Student: The target is an EF-hand domain-containing protein from Chromadorea: MSHFTEADLKKIYDANDVDGNGLFDLAETKKAYAQLGAHAKHIDNFEAEFNKRAKDGHISFDDFKHFAVLQ

The starting minibinder is: SLRRLLREIRREIPAKFRELERAMAMRGVSPDLKRRLSSKYSLYRRRFERGDARDEEKARELLANLARLLEVARKAEAEARANQ

Computed backbone of the complex, before any changes:
């Protein structure tokens, strides 16, 4: 019941992927992260964690995995 | 031929950037959508400027990404006009 899988995360990610290209800027990432609820990883400085991974201001789904607690 | 296809793709990429620039200037499209379009435009513009269009696979990928983004913009424009 409490298992949250990569497939579950991908559904949330894809629902927030405006043009279907799989790349999120900071605002898009924040919006998707807010939808994770209890599955959101605790992050002290969200922007810093985003910037560590971003390329040209954007992250991928593989990067987004670091923002969630997965089983 | 491959060379002709690449020339066609390279012609289309600048054209799609111009269409996106117009879309980002439209009134009636929400500020949030304009911000998201501008963010993606900047990403793709940077990739283009770094030479992605010189490689067939990267040029096709760039063109596909621009086309999808433009479709989002055109849909939003159509919705805005319908509400006027």
């Amino acid at each position: 019941m409490s298992h949250f899988t990569e497939a579950d995360l991908k559904k949330i990610y894809d629902a927030n992927d405006v043009d279907g290209n799989g790349l999120f800027d900071l605002a898009e990432t924040k919006k998707a992260y807010a939808q994770l609820g209890a599955h959101a990883k605790h992050i002290d400085n969200f922007e810093a964690e985003f910037n560590k991974r971003a390329k040209d201001g954007h992250i991928s789904f593989d990067d987004f995995k670091h923002f969630a607690v997965l089983q | 031929s491959l060379r002709r296809l690449l020339r066609e793709i390279r012609r289309e990429i600048p054209a799609k950037f111009r269409e996106l620039e117009r879309a980002m200037a439209m009134r009636g499209v929400s500020p949030d959508l304009k911000r998201r379009l501008s963010s993606k435009y900047s990403l793709y513009r940077r990739r283009f400027e770094r030479g992605d269009a010189r490689d067939e696979e990267k040029a096709r990928e760039l063109l596909a990404n621009l086309a999808r983004l433009l479709e989002v913009a055109r849909k939003a424009e159509a919705e805005a006009r319908a509400n006027q």

Tutor: Every structure and outcome here is a model's prediction, plausible but untested by experiment.

Student: The first mutant has p.Arg47Lys and p.Arg68His. Arg47 grazes target Leu23, and Arg68 hydrogen-bonds to the backbone of target Asp19. How do you rate it?

Tutor: Harmful to predicted binding, so we keep the starting design. His68 retains the backbone bond, but Lys47 makes no lasting contact. Elsewhere, binder Arg36 loses its salt bridge to target Glu28 and binder Val72 leaves target Val18, which may explain the decline.

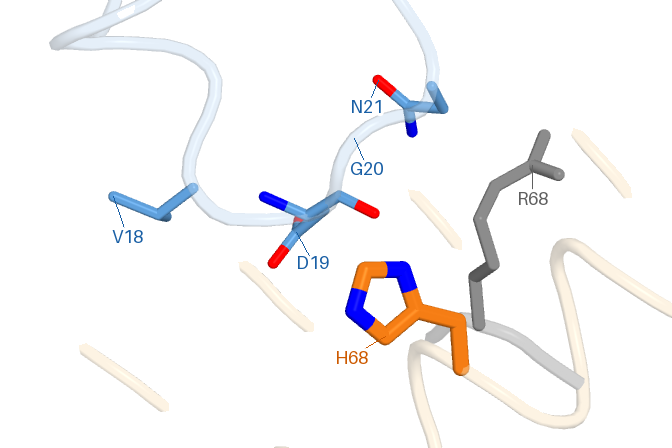
Position 68 carries p.Arg68His beside target Val18, Asp19, Gly20 and Asn21, with the old side chain gray, the new orange and the target blue. Throughout, dashed lines are the polar contacts of just the one model drawn; the text follows the consensus of the predictions, so the two can differ.

Student: Would p.Leu43Ile with p.Val72Asp beat the working design? Leu43 rests against target Asp56 and His58, and Val72 against target Val18 and Asp19.

Tutor: Probably not; it is predicted to fall far short, with no reliable binding arrangement. Asp72 would put negative charge beside target Asp19, though isoleucine's different branching could also matter.

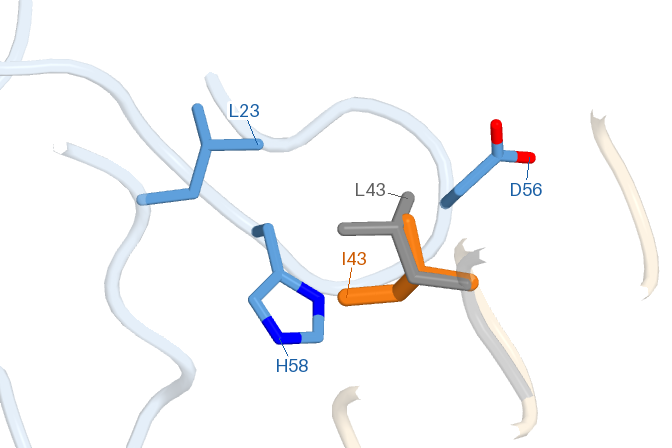
The edit p.Leu43Ile is laid onto the earlier pose near target Leu23, Asp56 and His58.

Student: Arg35 forms a salt bridge with target Asp25, and Arg46 with target Asp56. Is p.Arg35Asn with p.Arg46Lys predicted to bind more strongly?

Tutor: No, far more weakly, and the model cannot place it with confidence. Lysine keeps a positive charge while asparagine does not, so position 35 is the likelier cause.

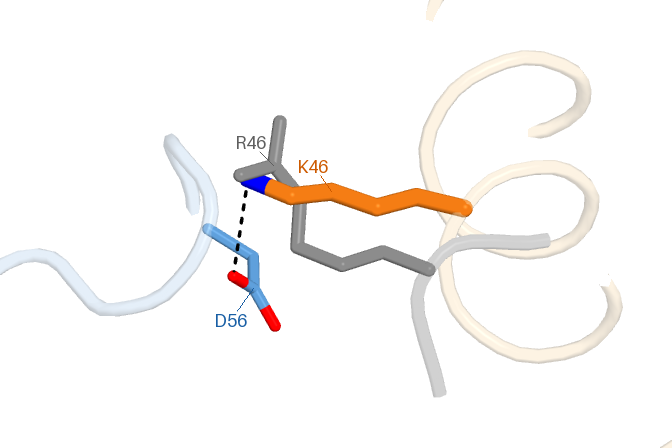
The edit p.Arg46Lys is shown with target Asp56.

Student: What is your verdict on p.Ala23Leu with p.Arg46Lys? Binder Ala23, in the first helix, makes no steady target contact, while Arg46 pairs with target Asp56.

Tutor: Neutral; predicted binding is about flat, and the working design stays. Binder Leu23 remains off the interface, and Lys46 preserves the salt bridge. That points to losing Arg35 as the previous mutant's problem.

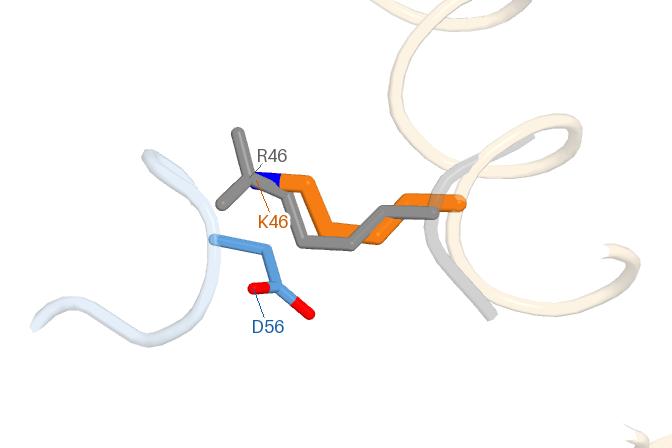
Target Asp56 appears beside p.Arg46Lys.

Student: How do you rate p.Glu8Arg with p.Lys16Met? Both sit in the first helix, without lasting target contacts.

Tutor: Most likely harmful in the model. Neither new residue engages the target. Binder Arg68 loses its bond to target Asp19, but the contacts don't explain why.

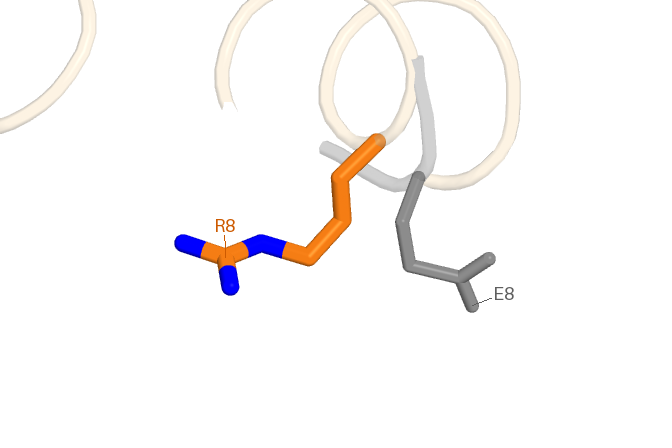
The edit p.Glu8Arg has no target residue close enough to draw.

Student: In the second helix, Arg36 touches target Val18 and pairs with Glu28, close to the target's positive Lys31. Leu43 lies against target Asp56 and His58. Would p.Arg36Trp with p.Leu43Tyr beat the working design?

Tutor: Most likely yes, by a large predicted margin, so this becomes the working design. Trp36 covers target Val18, Asp19 and Glu28, hydrogen-bonding to the last. Tyr43 keeps leucine's partners and adds target Leu23. Binder Tyr44 also reaches that leucine and binder Asn65 meets target Asn21, although several other contacts with target Asp19 disappear. Broader aromatic packing and less repulsion from target Lys31 may help, but neither edit is isolated.

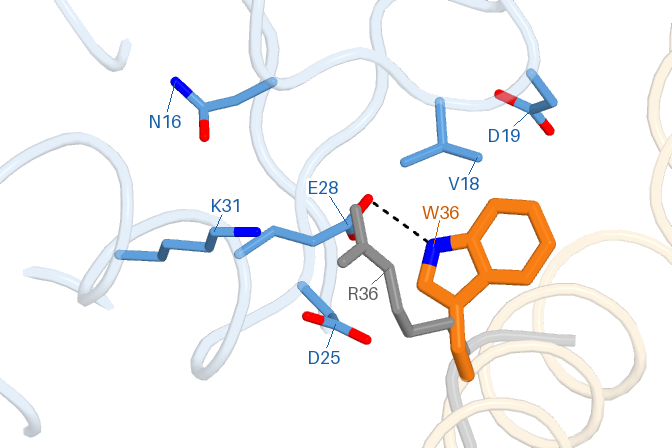
The edit p.Arg36Trp sits among target Asn16, Val18, Asp19, Asp25, Glu28 and Lys31.

Student: Lys40 forms a salt bridge with target Glu28 and hydrogen-bonds to target His58 and the Leu23 backbone. Arg50 pairs with target Asp56. Is p.Lys40Gly with p.Arg50Tyr predicted to bind more strongly?

Tutor: No, much more weakly, with no dependable complex. Both positive charges go, and glycine may also loosen the helix.

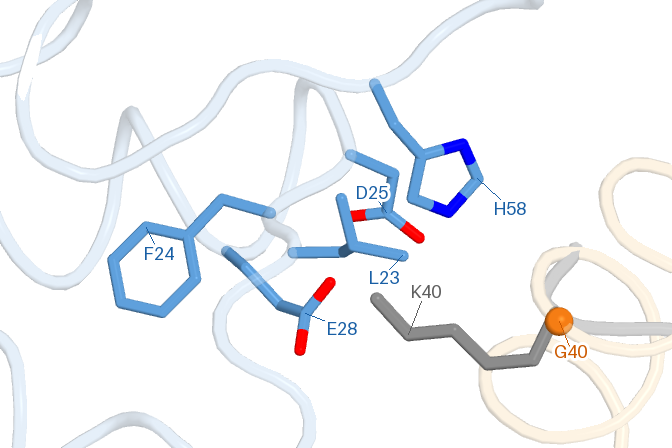
The edit p.Lys40Gly is laid onto the earlier pose near target Leu23, Phe24, Asp25, Glu28 and His58.

Student: Your verdict on p.Arg46Tyr with p.Val72Phe? Arg46 now bonds to both the side chain and backbone of target Asp56, and Val72 touches target Val18 and Asp19.

Tutor: Unfavorable; predicted binding goes down. Tyr46 only leans on target Asp56, and Phe72 touches only target Val18. The binder shifts, gaining some polar contacts but breaking the bridge from its Arg35 to target Asp25. Lost charge, extra bulk or both could be responsible.

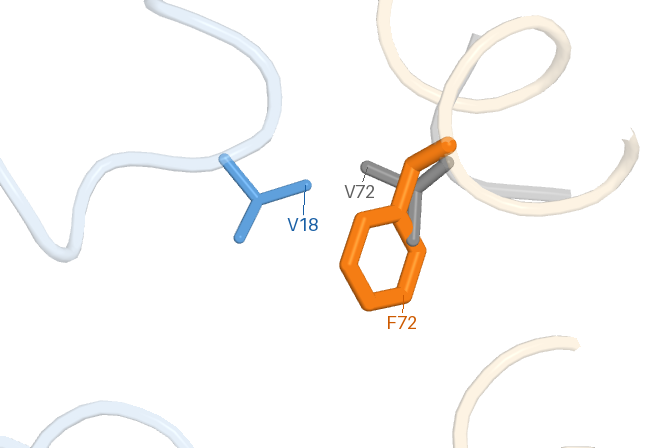
The edit p.Val72Phe appears with target Val18, with the old binder laid onto the new pose.

Student: Rate p.Lys40Glu with p.Arg50His. The old residues pair with target Glu28 and Asp56, respectively.

Tutor: Very harmful, the model suggests, and it finds no convincing fit. Glu40 would probably repel target Glu28, while mostly neutral histidine is a poor partner for aspartate.

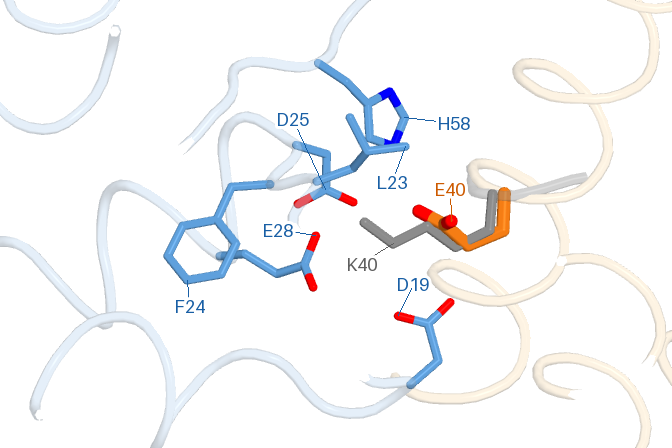
The edit p.Lys40Glu is laid onto the earlier pose near target Asp19, Leu23, Phe24, Asp25, Glu28 and His58.

Student: Trp36 spans target Val18, Asp19 and Glu28, and Asn65 touches target Asn21, with a backbone hydrogen bond. Would p.Trp36Val with p.Asn65Asp beat the working design?

Tutor: Probably not; it is expected to fall well short, and its placement is uncertain. Valine lacks the reach of tryptophan or arginine, and Asp65 would bring negative charge toward an acidic loop.

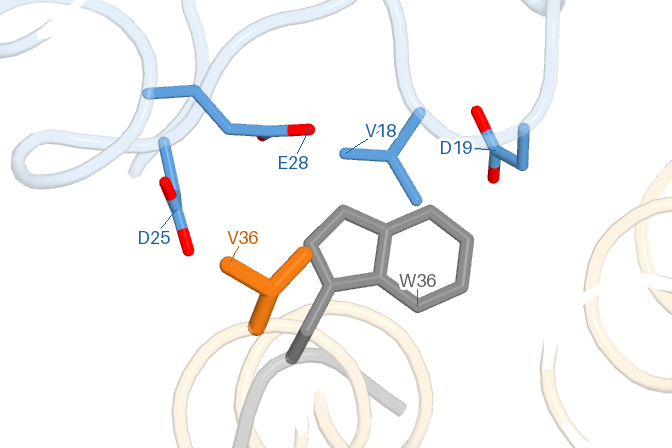
The edit p.Trp36Val is shown with target Val18, Asp19, Asp25 and Glu28.

Student: Is p.Arg47Met with p.Asn65Lys predicted to bind more strongly? Arg47 just brushes target Asp56, and Asn65 sits against target Asn21.

Tutor: Yes, it appears to, and both edits join the working design. Met47 makes no steady target contact, and Lys65 keeps asparagine's contacts. These don't explain the gain, though positive charge near the acidic loop might contribute.

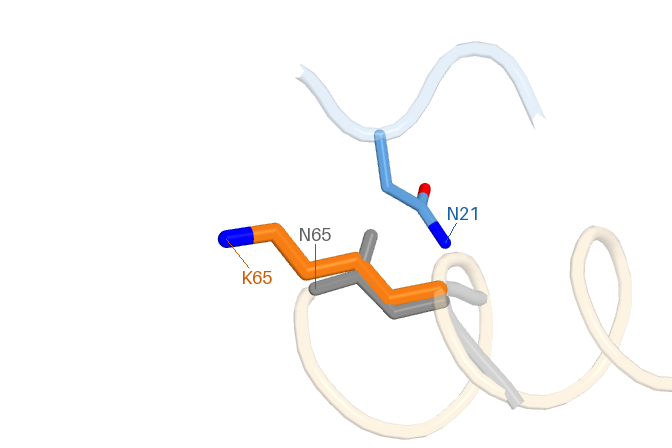
The edit p.Asn65Lys lies beside target Asn21.

Student: What verdict do p.Trp36Arg and p.Tyr43Leu get? They restore the starting residues where Trp36 covers target Val18, Asp19 and Glu28, and Tyr43 meets target Leu23, Asp56 and His58.

Tutor: Neutral; predicted binding is roughly level, so the working design keeps its aromatics. Arg36 regains the salt bridge to target Glu28 and bonds to the target's Asn16 backbone, while Leu43 touches all of tyrosine's partners. With Met47 and Lys65 present, the rings seem dispensable, so the gains don't simply add up.

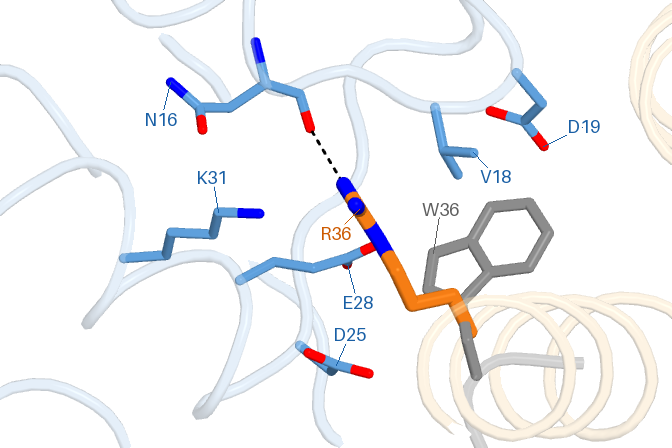
The edit p.Trp36Arg is shown among target Asn16, Val18, Asp19, Asp25, Glu28 and Lys31.

Student: Ser39 hydrogen-bonds to target Asp25 and His58, and Arg68 now to target Asn21. How do you rate p.Ser39Arg with p.Arg68Lys?

Tutor: Most likely very harmful; no trustworthy complex is predicted. Arginine may be too large for serine's space despite its attractive charge, though Lys68 could share the blame.

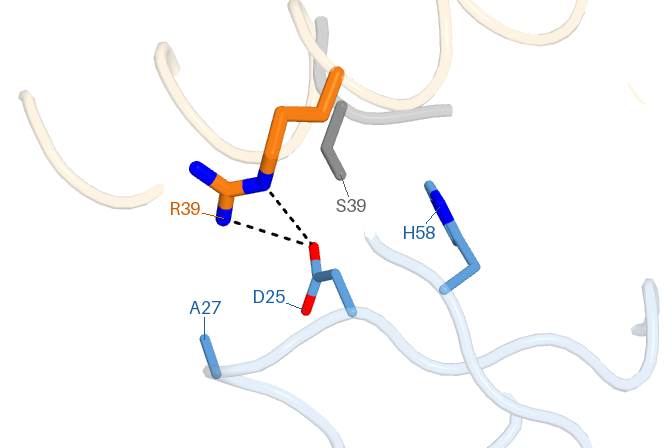
The edit p.Ser39Arg appears with target Asp25, Ala27 and His58.

Student: Would p.Lys40Asp with p.Leu69Asp beat the working design? Lys40 still bonds to target Leu23, Glu28 and His58, while Leu69 only skims target Asp19 and Asn21.

Tutor: Probably not; predicted binding is far weaker, with no settled orientation. Both aspartates would face acidic target residues, making repulsion a likely reason.

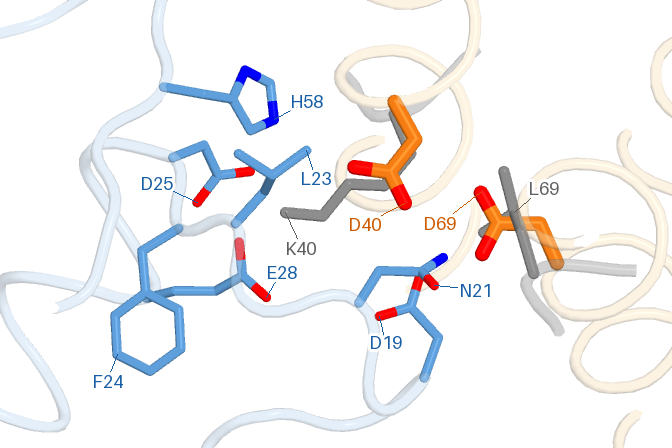
The edits p.Lys40Asp and p.Leu69Asp are laid onto the earlier pose near target Asp19, Asn21, Leu23, Phe24, Asp25, Glu28 and His58.

Student: Is p.Arg46Asp with p.Arg50Leu predicted to bind more strongly? Both arginines pair with target Asp56, and Arg50 also lies near the target's like-charged Lys55.

Tutor: No, far more weakly, and the model is unsure where it sits. Removing both partners of target Asp56 and adding an acid probably outweighs any relief near target Lys55.

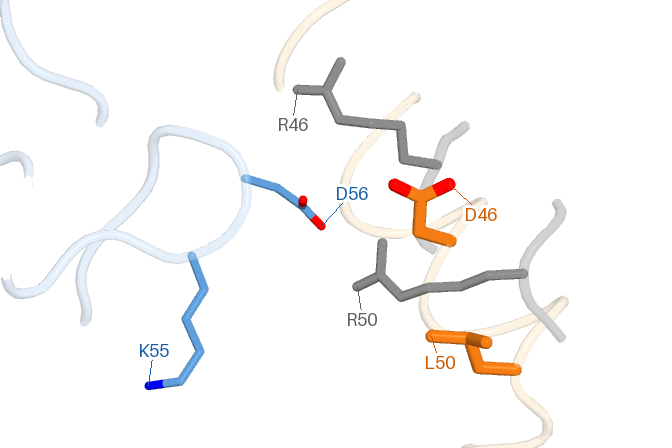
The edits p.Arg46Asp and p.Arg50Leu are shown with target Lys55 and Asp56.

Student: And your verdict on p.Arg50Lys with p.Val72Glu? Arg50 pairs with target Asp56, and Val72 rests on target Val18 and Asp19.

Tutor: Unfavorable; predicted binding drops sharply, without a credible docked structure. Lysine conserves charge, so suspicion falls on Glu72 beside target Asp19, echoing the earlier aspartate there.

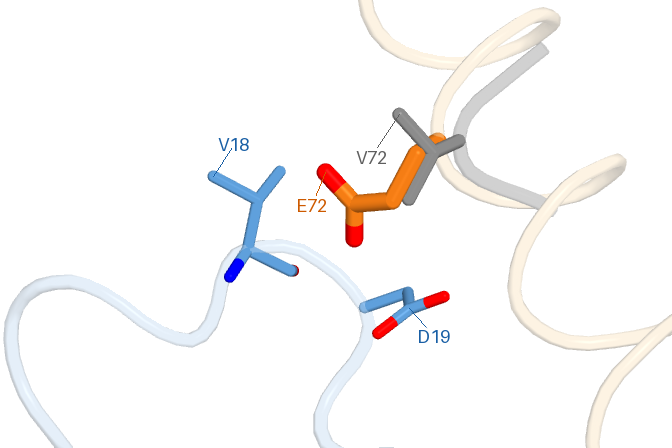
The edit p.Val72Glu is laid onto the earlier pose near target Val18 and Asp19.

Student: Which design comes out best?

Tutor: The one carrying p.Arg36Trp, p.Leu43Tyr, p.Arg47Met and p.Asn65Lys, with a confidently modelled interface and far better predicted binding than the start: SLRRLLREIRREIPAKFRELERAMAMRGVSPDLKRWLSSKYSYYRRMFERGDARDEEKARELLAKLARLLEVARKAEAEARANQ

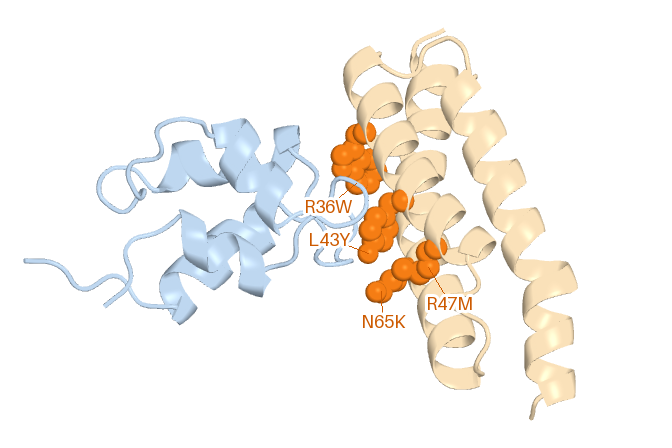
The final complex shows the target in pale blue, the binder in pale orange and the changed side chains as orange spheres.

Student: What does this target want from a binder?

Tutor: The predictions favor a second helix that meets its acids with positive charges: Arg35 for target Asp25, Lys40 for target Glu28, and Arg46 and Arg50 for target Asp56, with lysine tolerated at 46. Between them, they favor small, polar Ser39, a long side chain at 36 (tryptophan or arginine), and tyrosine or leucine at 43. Binder Tyr44, Lys65 and Arg68 hold target Asn21, while compact, nonpolar Val72 covers target Val18.

They argue against acids at binder positions 40, 46, 65, 69 and 72, removing the salt bridges, and bulk at 39 or 72. Because the edits came in pairs, these preferences for individual positions remain inferences.